Side-chain replacements in a minibinder against a bacterial Rrf2 family transcriptional regulator

Target sequence, possibly one domain of the regulator: MQIRRETDYAIRCVCYLCGKKDGTVAMVDEISGAMNIPRSFAAKILQKLVRAGIVASHQGAKGGFRIVREPASITLFDVVTVIEGPFALNTCMESSEACGMSAQCMVHPFWFKIRAGVEKLFKELTFDQFIGE

Starting binder, 78 residues: SDKLFSEALKLVKEGYEKFKGNEFMQRVVSAAYALVYIAMMSEKGKIKISKKNRDKLLERAIKMLKSFQEIVEELESS

The predicted pose of the binder on its target:
Amino acid sequence: MQIRRETDYAIRCVCYLCGKKDGTVAMVDEISGAMNIPRSFAAKILQKLVRAGIVASHQGAKGGFRIVREPASITLFDVVTVIEGPFALNTCMESSEACGMSAQCMVHPFWFKIRAGVEKLFKELTFDQFIGE
Amino acid sequence: SDKLFSEALKLVKEGYEKFKGNEFMQRVVSAAYALVYIAMMSEKGKIKISKKNRDKLLERAIKMLKSFQEIVEELESS
């Protein structure tokens, strides 16, 4: 089964880091081992999360990664779009004319509505919901 | 509980089969699976999450997966 494992792995990385107290730094090997993520995928994903401003990297002997946003401010949508790119930026995002695939426009309105519904659900889920009280 | 895990995993498997060949929905199902996976790690003692929050996580994954199926079915019938 071909699945987009990067999205799955990214959600795991963010959840793990949000669960650490006071934004404690975690090395790639710690995240990879705890969440059963291949190390090369974890490293690549963490760099993407750094570029997006969700995670910060730290240099040195006690280096690694830590969450830099409040878990309540990080949505599932934020993390998914880091990996997949702009969620609503499919070829039809600007207008129907900007789609450029006229033969597929009848199929696209159906999937456009599904994407919008999924986007709404992803925006409602924040990462504070996974950490302890 | 074992019932929440069984239901969540069943819905994940059904989602992957139903949306076979649809990359977007495969990613959506994988996002829901990540939530189930985190709950499994908590139950195995690898991650410290309370039982209450673990059950909430599973319930949210189940709701998401059922909502995805309902959205598609509603639009396919129109």

The site was largely helical, and the binder met it mainly with its second and third helices. These covered a hydrophobic surface formed by target Phe110, Trp111, Ile114, Val118, Phe122 and Phe130. The second helix also reached more polar ground, including target Asp8, Arg12 and Glu84. All structures and binding outcomes described here were computed, and none was measured.

The first variant, V72I, scored level with the starting design. Binder Val72, in the third helix, only grazed target Phe110, and isoleucine added an equally faint contact with target Ile114. The extra carbon apparently buried little new surface, and valine was kept.

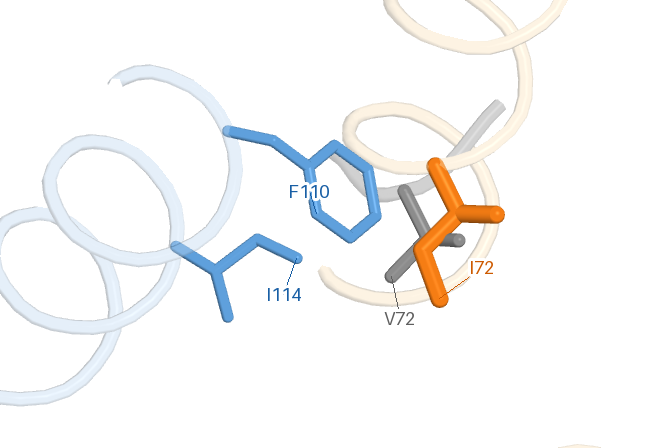
V72I beside target Phe110 and Ile114, with the old side chain in gray, the new one in orange and target residues in blue. Throughout, dashed lines are the polar contacts of just the one model drawn; the description keeps to bonds found in a majority of the models.

L75I also made no appreciable difference to predicted binding. One turn further along the helix, binder Leu75 rested on target Phe110. Its isomer reached target Lys113 and Ile114 as well, but the wider contact brought no advantage, and leucine stayed.

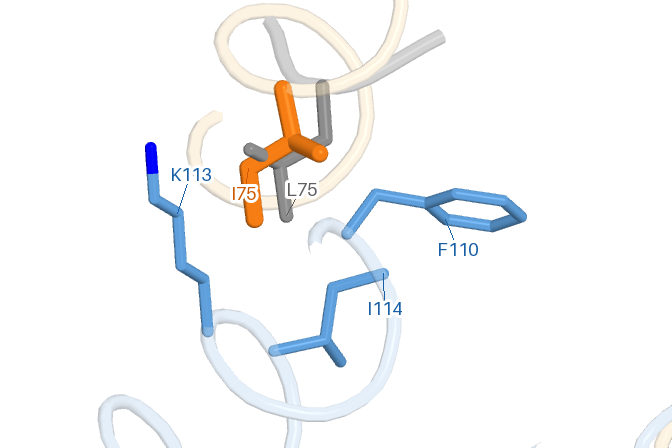
L75I with target Phe110, Lys113 and Ile114.

With Y37F, the design was about as likely to bind as before, by the model. Binder Tyr37, in the second helix, lay against target Arg12. Phenylalanine kept that contact and added target Met35 and Asn36, suggesting that the ring could do the packing without the hydroxyl. The replacement was not adopted.

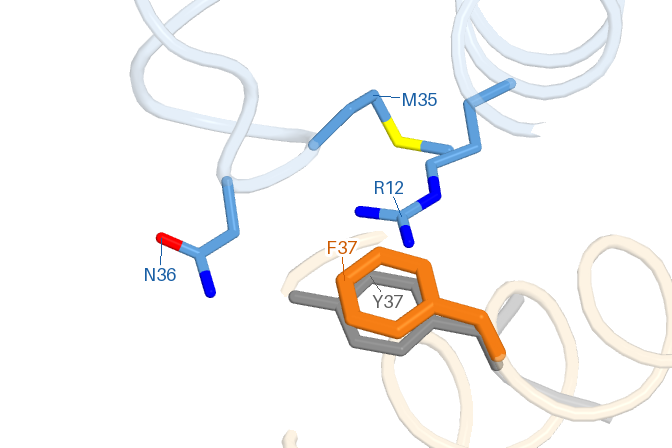
Y37F with target Arg12, Met35 and Asn36.

L75M gave neither a predicted gain nor a loss. The flexible methionine kept leucine's contact with target Phe110 and extended to target Ile114. Hydrophobic side chains of about this size seemed interchangeable here, and the starting sequence remained the best design so far.

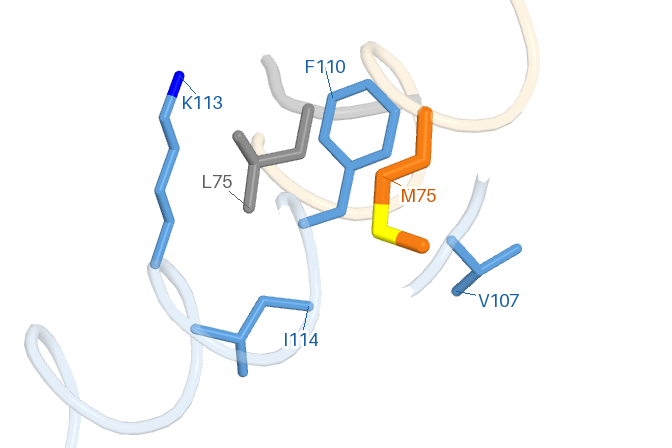
L75M among target Val107, Phe110, Lys113 and Ile114.

R27I produced a large predicted gain. Binder Arg27, in the second helix, had formed a salt bridge with target Glu84. Isoleucine gave up the charge pair but still lay against Glu84, and it also met target Arg4. A salt bridge has to repay the cost of stripping water from its charges, and this one may also have held a positive group uncomfortably near Arg4. A compact nonpolar side chain could plausibly touch the carbon portions of both target residues at less cost. R27I was carried forward.

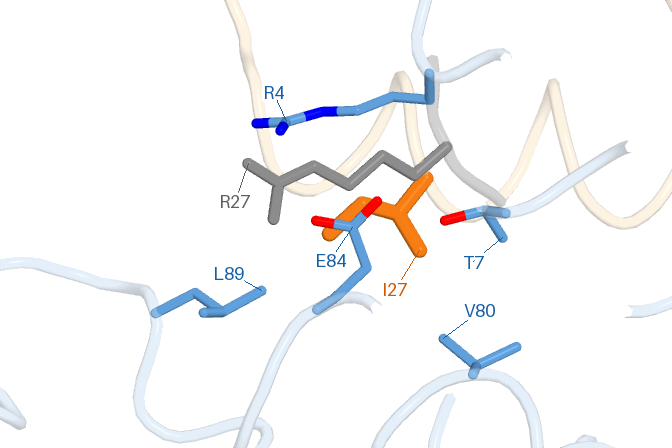
R27I among target Arg4, Thr7, Val80, Glu84 and Leu89.

Added to that design, L75A was far superior by the score. Binder Leu75 had been touching target Phe110 and Ile114, and alanine, though smaller, touched both as well as target Lys113. Its neighbours joined in: binder Val72 settled against target Ile114, binder Glu76 met target Phe110, and binder Ser78 hydrogen-bonded to target Lys113. Removing bulk probably let the end of the helix lie closer, which would explain why isoleucine and methionine had offered nothing. This became the best design so far.

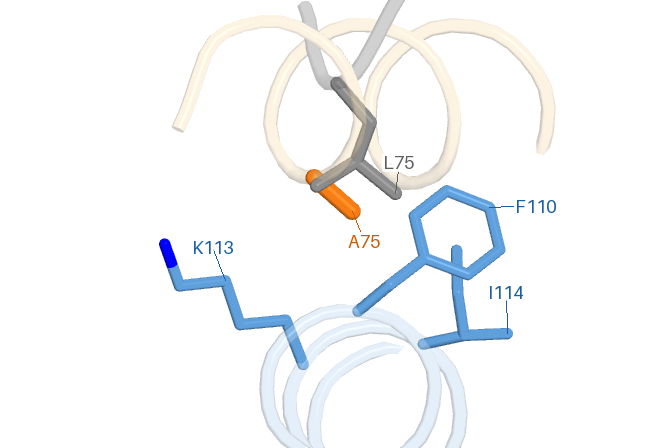
L75A with target Phe110, Lys113 and Ile114, the old binder superimposed on the new pose.

M41Q left predicted binding essentially unchanged. Binder Met41, in the second helix, had only brushed target Ala34, and the more polar glutamine found no lasting partner. There seemed to be little to lose, and methionine was retained.

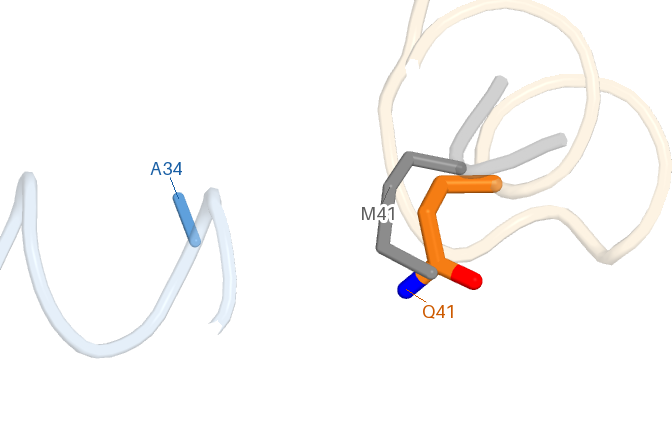
M41Q near target Ala34.

The S78N variant tied with the best design so far and was set aside. The binder's terminal serine had hydrogen-bonded to target Lys113, which asparagine scarcely reached. Elsewhere, binder Ser30 gained a hydrogen bond to the backbone of target Ile3. The two changes may have cancelled, or a bond at a mobile chain end may have been worth little.

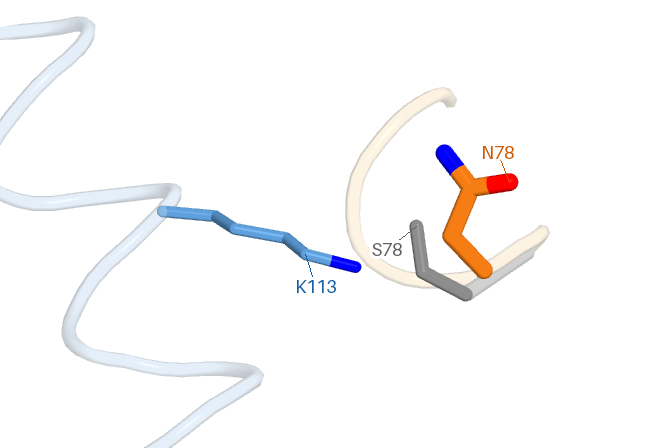
S78N near target Lys113.

F24V was predicted to impair binding. Binder Phe24, early in the second helix, had spanned target Phe87, Ile114, Arg115 and Val118. Valine lost Phe87 and only skimmed the others, while binder Met25 came away from target Ile114. A short, branched side chain probably lacked the reach for this surface, and valine is also a relatively poor helix former. Phenylalanine stayed.

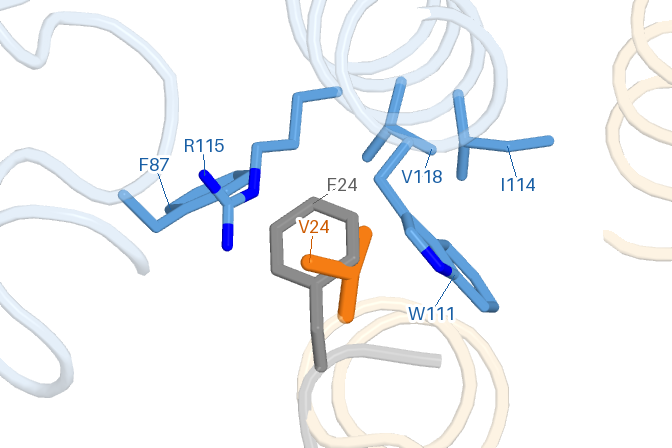
F24V among target Phe87, Trp111, Ile114, Arg115 and Val118.

Together, S67T and I71L made the design less likely to bind, by the model. In the third helix, threonine preserved serine's contact with target Leu121. Binder Ile71 had touched target Ile114, Gly117 and Leu121, whereas leucine held only Gly117, and a distant salt bridge between binder Glu23 and target Arg4 disappeared. Glycine leaves a shallow hollow on a helix, and isoleucine's branching may have fitted its rim better. Neither replacement was tested alone, and both were dropped.

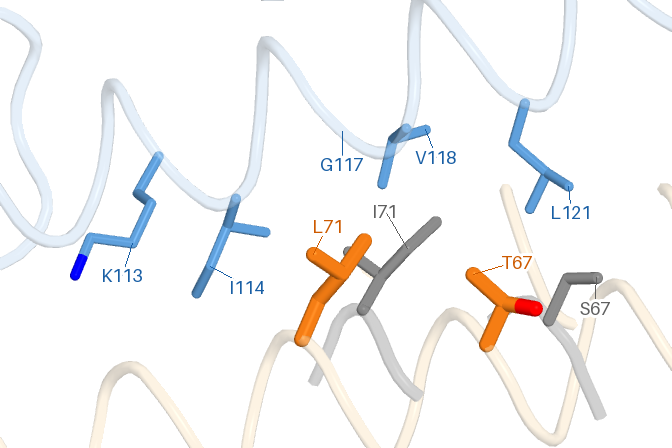
S67T and I71L with target Lys113, Ile114, Gly117, Val118 and Leu121.

The pair Q26E and I27D brought a predicted loss. Binder Gln26 had leaned on target Arg4, but glutamate made no stable contact. Aspartate lost binder Ile27's contacts with target Arg4 and Phe122 and put a negative charge beside target Glu84. Binder Phe24 and Met25 also left target Ile114. Charge repulsion and poorer nonpolar packing were plausible causes, although the pair could not show each replacement's share. Neither was kept.

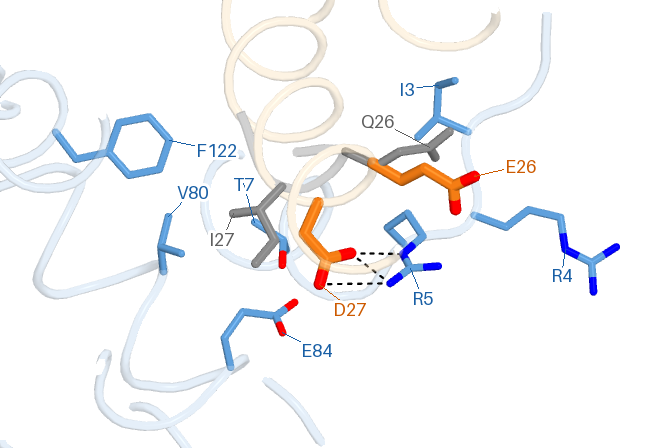
Q26E and I27D among target Ile3, Arg4, Arg5, Thr7, Val80, Glu84 and Phe122.

Q26E alone was also inferior by the score and was discarded. This time glutamate kept glutamine's contact with target Arg4 and added target Ile3, but no salt bridge appeared, and binder Met25 again lost target Ile114. An unpaired charge at the interface may have cost more than the added contact returned. The preceding loss therefore could not be assigned to aspartate alone.

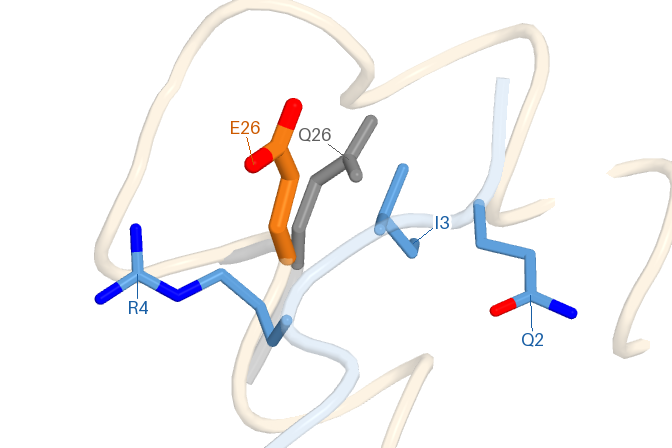
Q26E with target Gln2, Ile3 and Arg4.

A31W caused a large predicted loss. Binder Ala31, midway along the second helix, had sat lightly against target Ile11, Leu76 and Phe122. Tryptophan pressed on target Val80, Phe87 and Phe122, but binder Phe24 lost target Val118, binder Ile27 lost target Glu84, and binder Glu23 lost its salt bridge to target Arg4. The large indole probably wedged the helix out of position, so that its own contacts came at its neighbours' expense. Alanine remained.

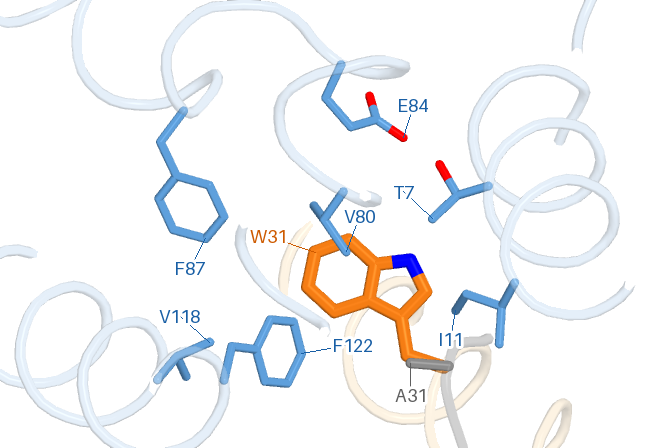
A31W among target Thr7, Ile11, Val80, Glu84, Phe87, Val118 and Phe122.

By the model, I27Y was much less likely to bind. Tyrosine retained isoleucine's contacts with target Arg4, Glu84 and Phe122 and added target Phe87, so the contacts did not explain the result. The long, rigid side chain may have fitted poorly, consistent with isoleucine also having outperformed the larger arginine. Binder Ile27 was kept.

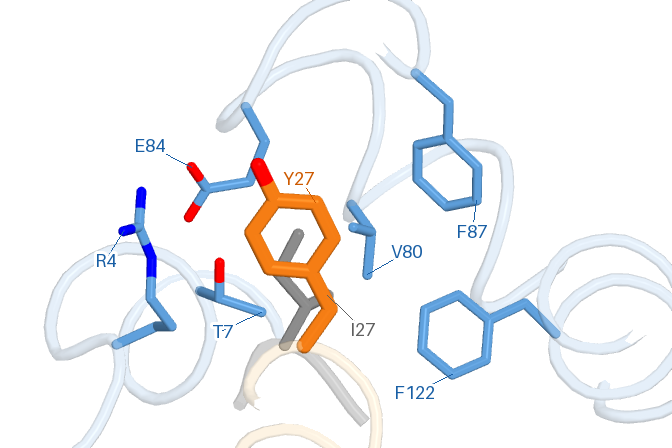
I27Y among target Arg4, Thr7, Val80, Glu84, Phe87 and Phe122.

I38T and M64L together were predicted to improve binding. In the second helix, binder Ile38 had touched target Arg12 and Cys15; the smaller, more polar threonine kept Cys15 and exchanged Arg12 for target Met35. In the third, binder Met64 had touched target Leu76 and Leu125; leucine kept Leu125 and exchanged Leu76 for target Leu121 and Phe122, a nonpolar patch suited to its chemistry. Binder Ser30 also gained a hydrogen bond to the backbone of target Ile3. The credit could not be divided, and both replacements entered the best design so far.

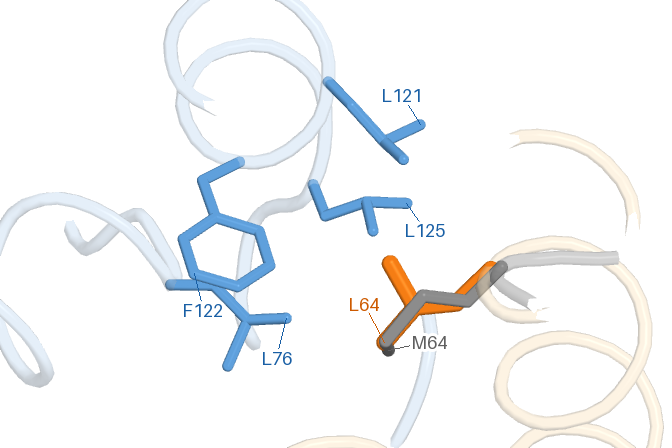
M64L with target Leu76, Leu121, Phe122 and Leu125.

On this background, F24K was about neutral by the score. Lysine abandoned phenylalanine's contacts with target Phe87, Ile114, Arg115 and Val118 and lay against target Trp111 instead. Its long carbon chain and positive charge can both suit an aromatic face, so it may have found an alternative that the short valine could not reach. Phenylalanine was retained.

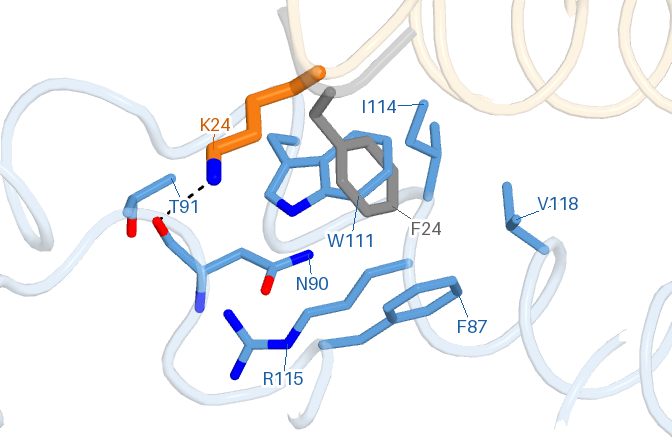
F24K among target Phe87, Trp111, Ile114, Arg115 and Val118.

Combining Y16G with L64Y was predicted to impair binding severely. Binder Tyr16, in the first helix, had covered target Met1 and Ile3, while glycine kept only a trace of contact with Met1. Binder Tyr64 held leucine's partners, target Leu121, Phe122 and Leu125, and added target Leu76, but binder Arg60 lost target Phe130. Glycine could have loosened its helix as well as removing packing, and tyrosine could have crowded a nonpolar patch. Their effects were not separated, and both were rejected.

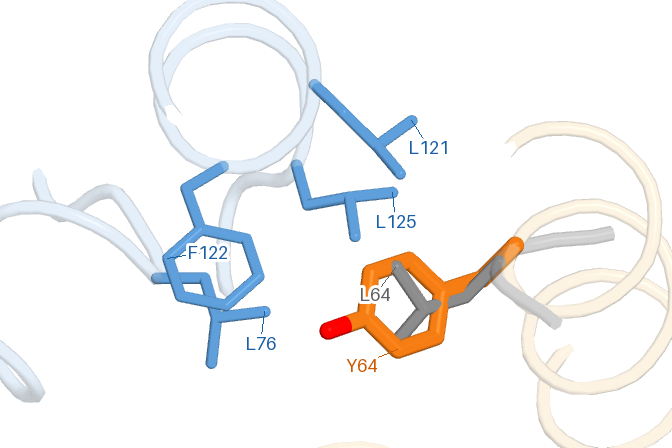
L64Y with target Leu76, Leu121, Phe122 and Leu125.

K13R with L64M produced no clear predicted change and was not carried forward. Binder Lys13, in the first helix, had no persistent target contact, and arginine just brushed target Met1. At binder position 64, methionine kept target Leu121 and traded target Phe122 and Leu125 for Leu76. This tolerance hinted that leucine alone had not driven the earlier paired gain, though the accompanying arginine left that uncertain.

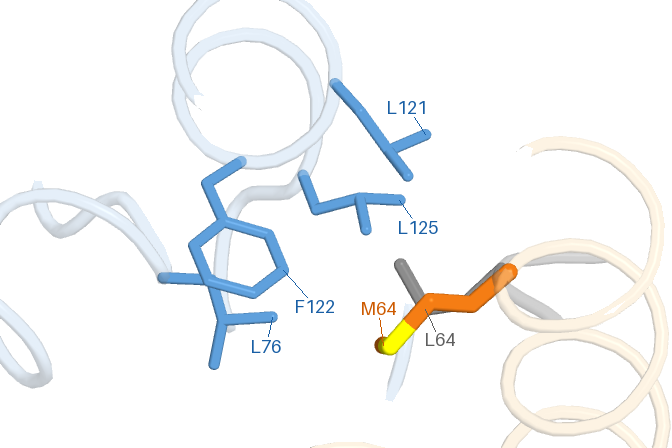
L64M with target Leu76, Leu121, Phe122 and Leu125.

Y37F, tried again on the best design so far, once more scored about the same. Binder Tyr37 now lay against target Arg12 and Asn36 and hydrogen-bonded to the latter. Phenylalanine lost the bond, kept both packing partners and added target Met35. The hydroxyl again appeared dispensable, but removing it offered no benefit, and tyrosine stayed.

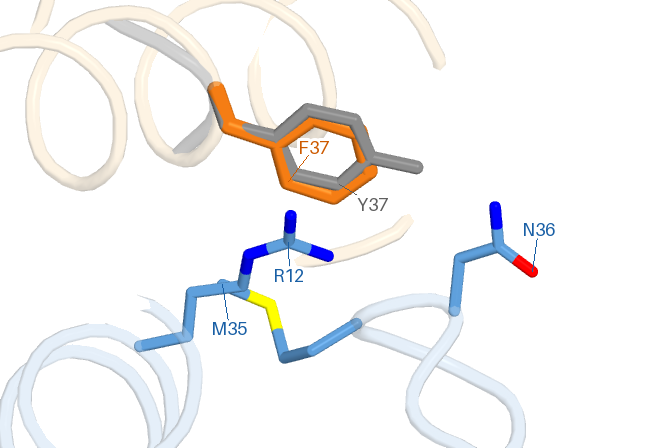
Y37F beside target Arg12, Met35 and Asn36.

The best design overall carried R27I, I38T, M64L and L75A. It was far superior to the start by the score, and its interface was predicted with confidence.

Final binder sequence: SDKLFSEALKLVKEGYEKFKGNEFMQIVVSAAYALVYTAMMSEKGKIKISKKNRDKLLERAIKLLKSFQEIVEEAESS

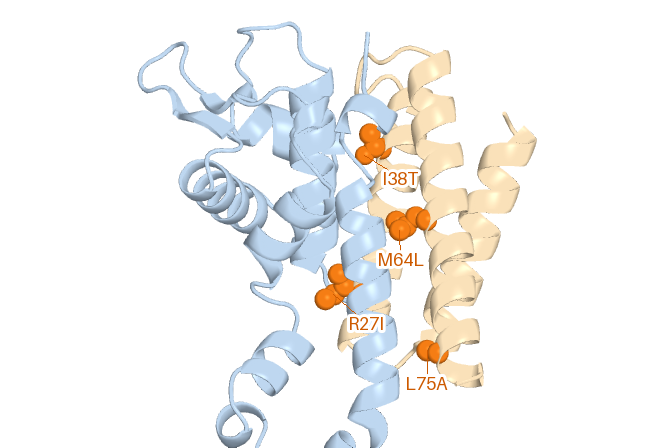
The whole final complex, with the target in pale blue, the binder in pale orange and side chains that differ from the start as orange spheres.

Taken together, the predictions favored two closely seated helices with mostly nonpolar contacts. Binder Phe24, Met25, Val28, Leu64, Phe68 and Ile71 covered the target surface from Phe110 to Leu125, while binder Leu35 and Leu57 met target Phe130. The clearest preferences were for a compact hydrophobic residue at binder position 27, even at the price of a salt bridge, and for alanine at position 75, opposite target Phe110 and Ile114. Elsewhere on the binder, position 31 favored alanine over a bulky ring, position 24 seemed to need reach, and position 26 favored neutral glutamine over glutamate. Position 37 accepted either aromatic ring tested, position 64 accepted leucine or methionine, and Thr38 was favored in combination with Leu64.

The predictions argued against large aromatics at binder positions 27 and 31, valine at 24 and a negative charge at 26. With less certainty, because they were tested only in pairs, they also argued against binder Asp27, Thr67 with Leu71, and Gly16 with Tyr64. Side chains that let their neighbours stay against this target tended to fare better than those that merely added contacts of their own.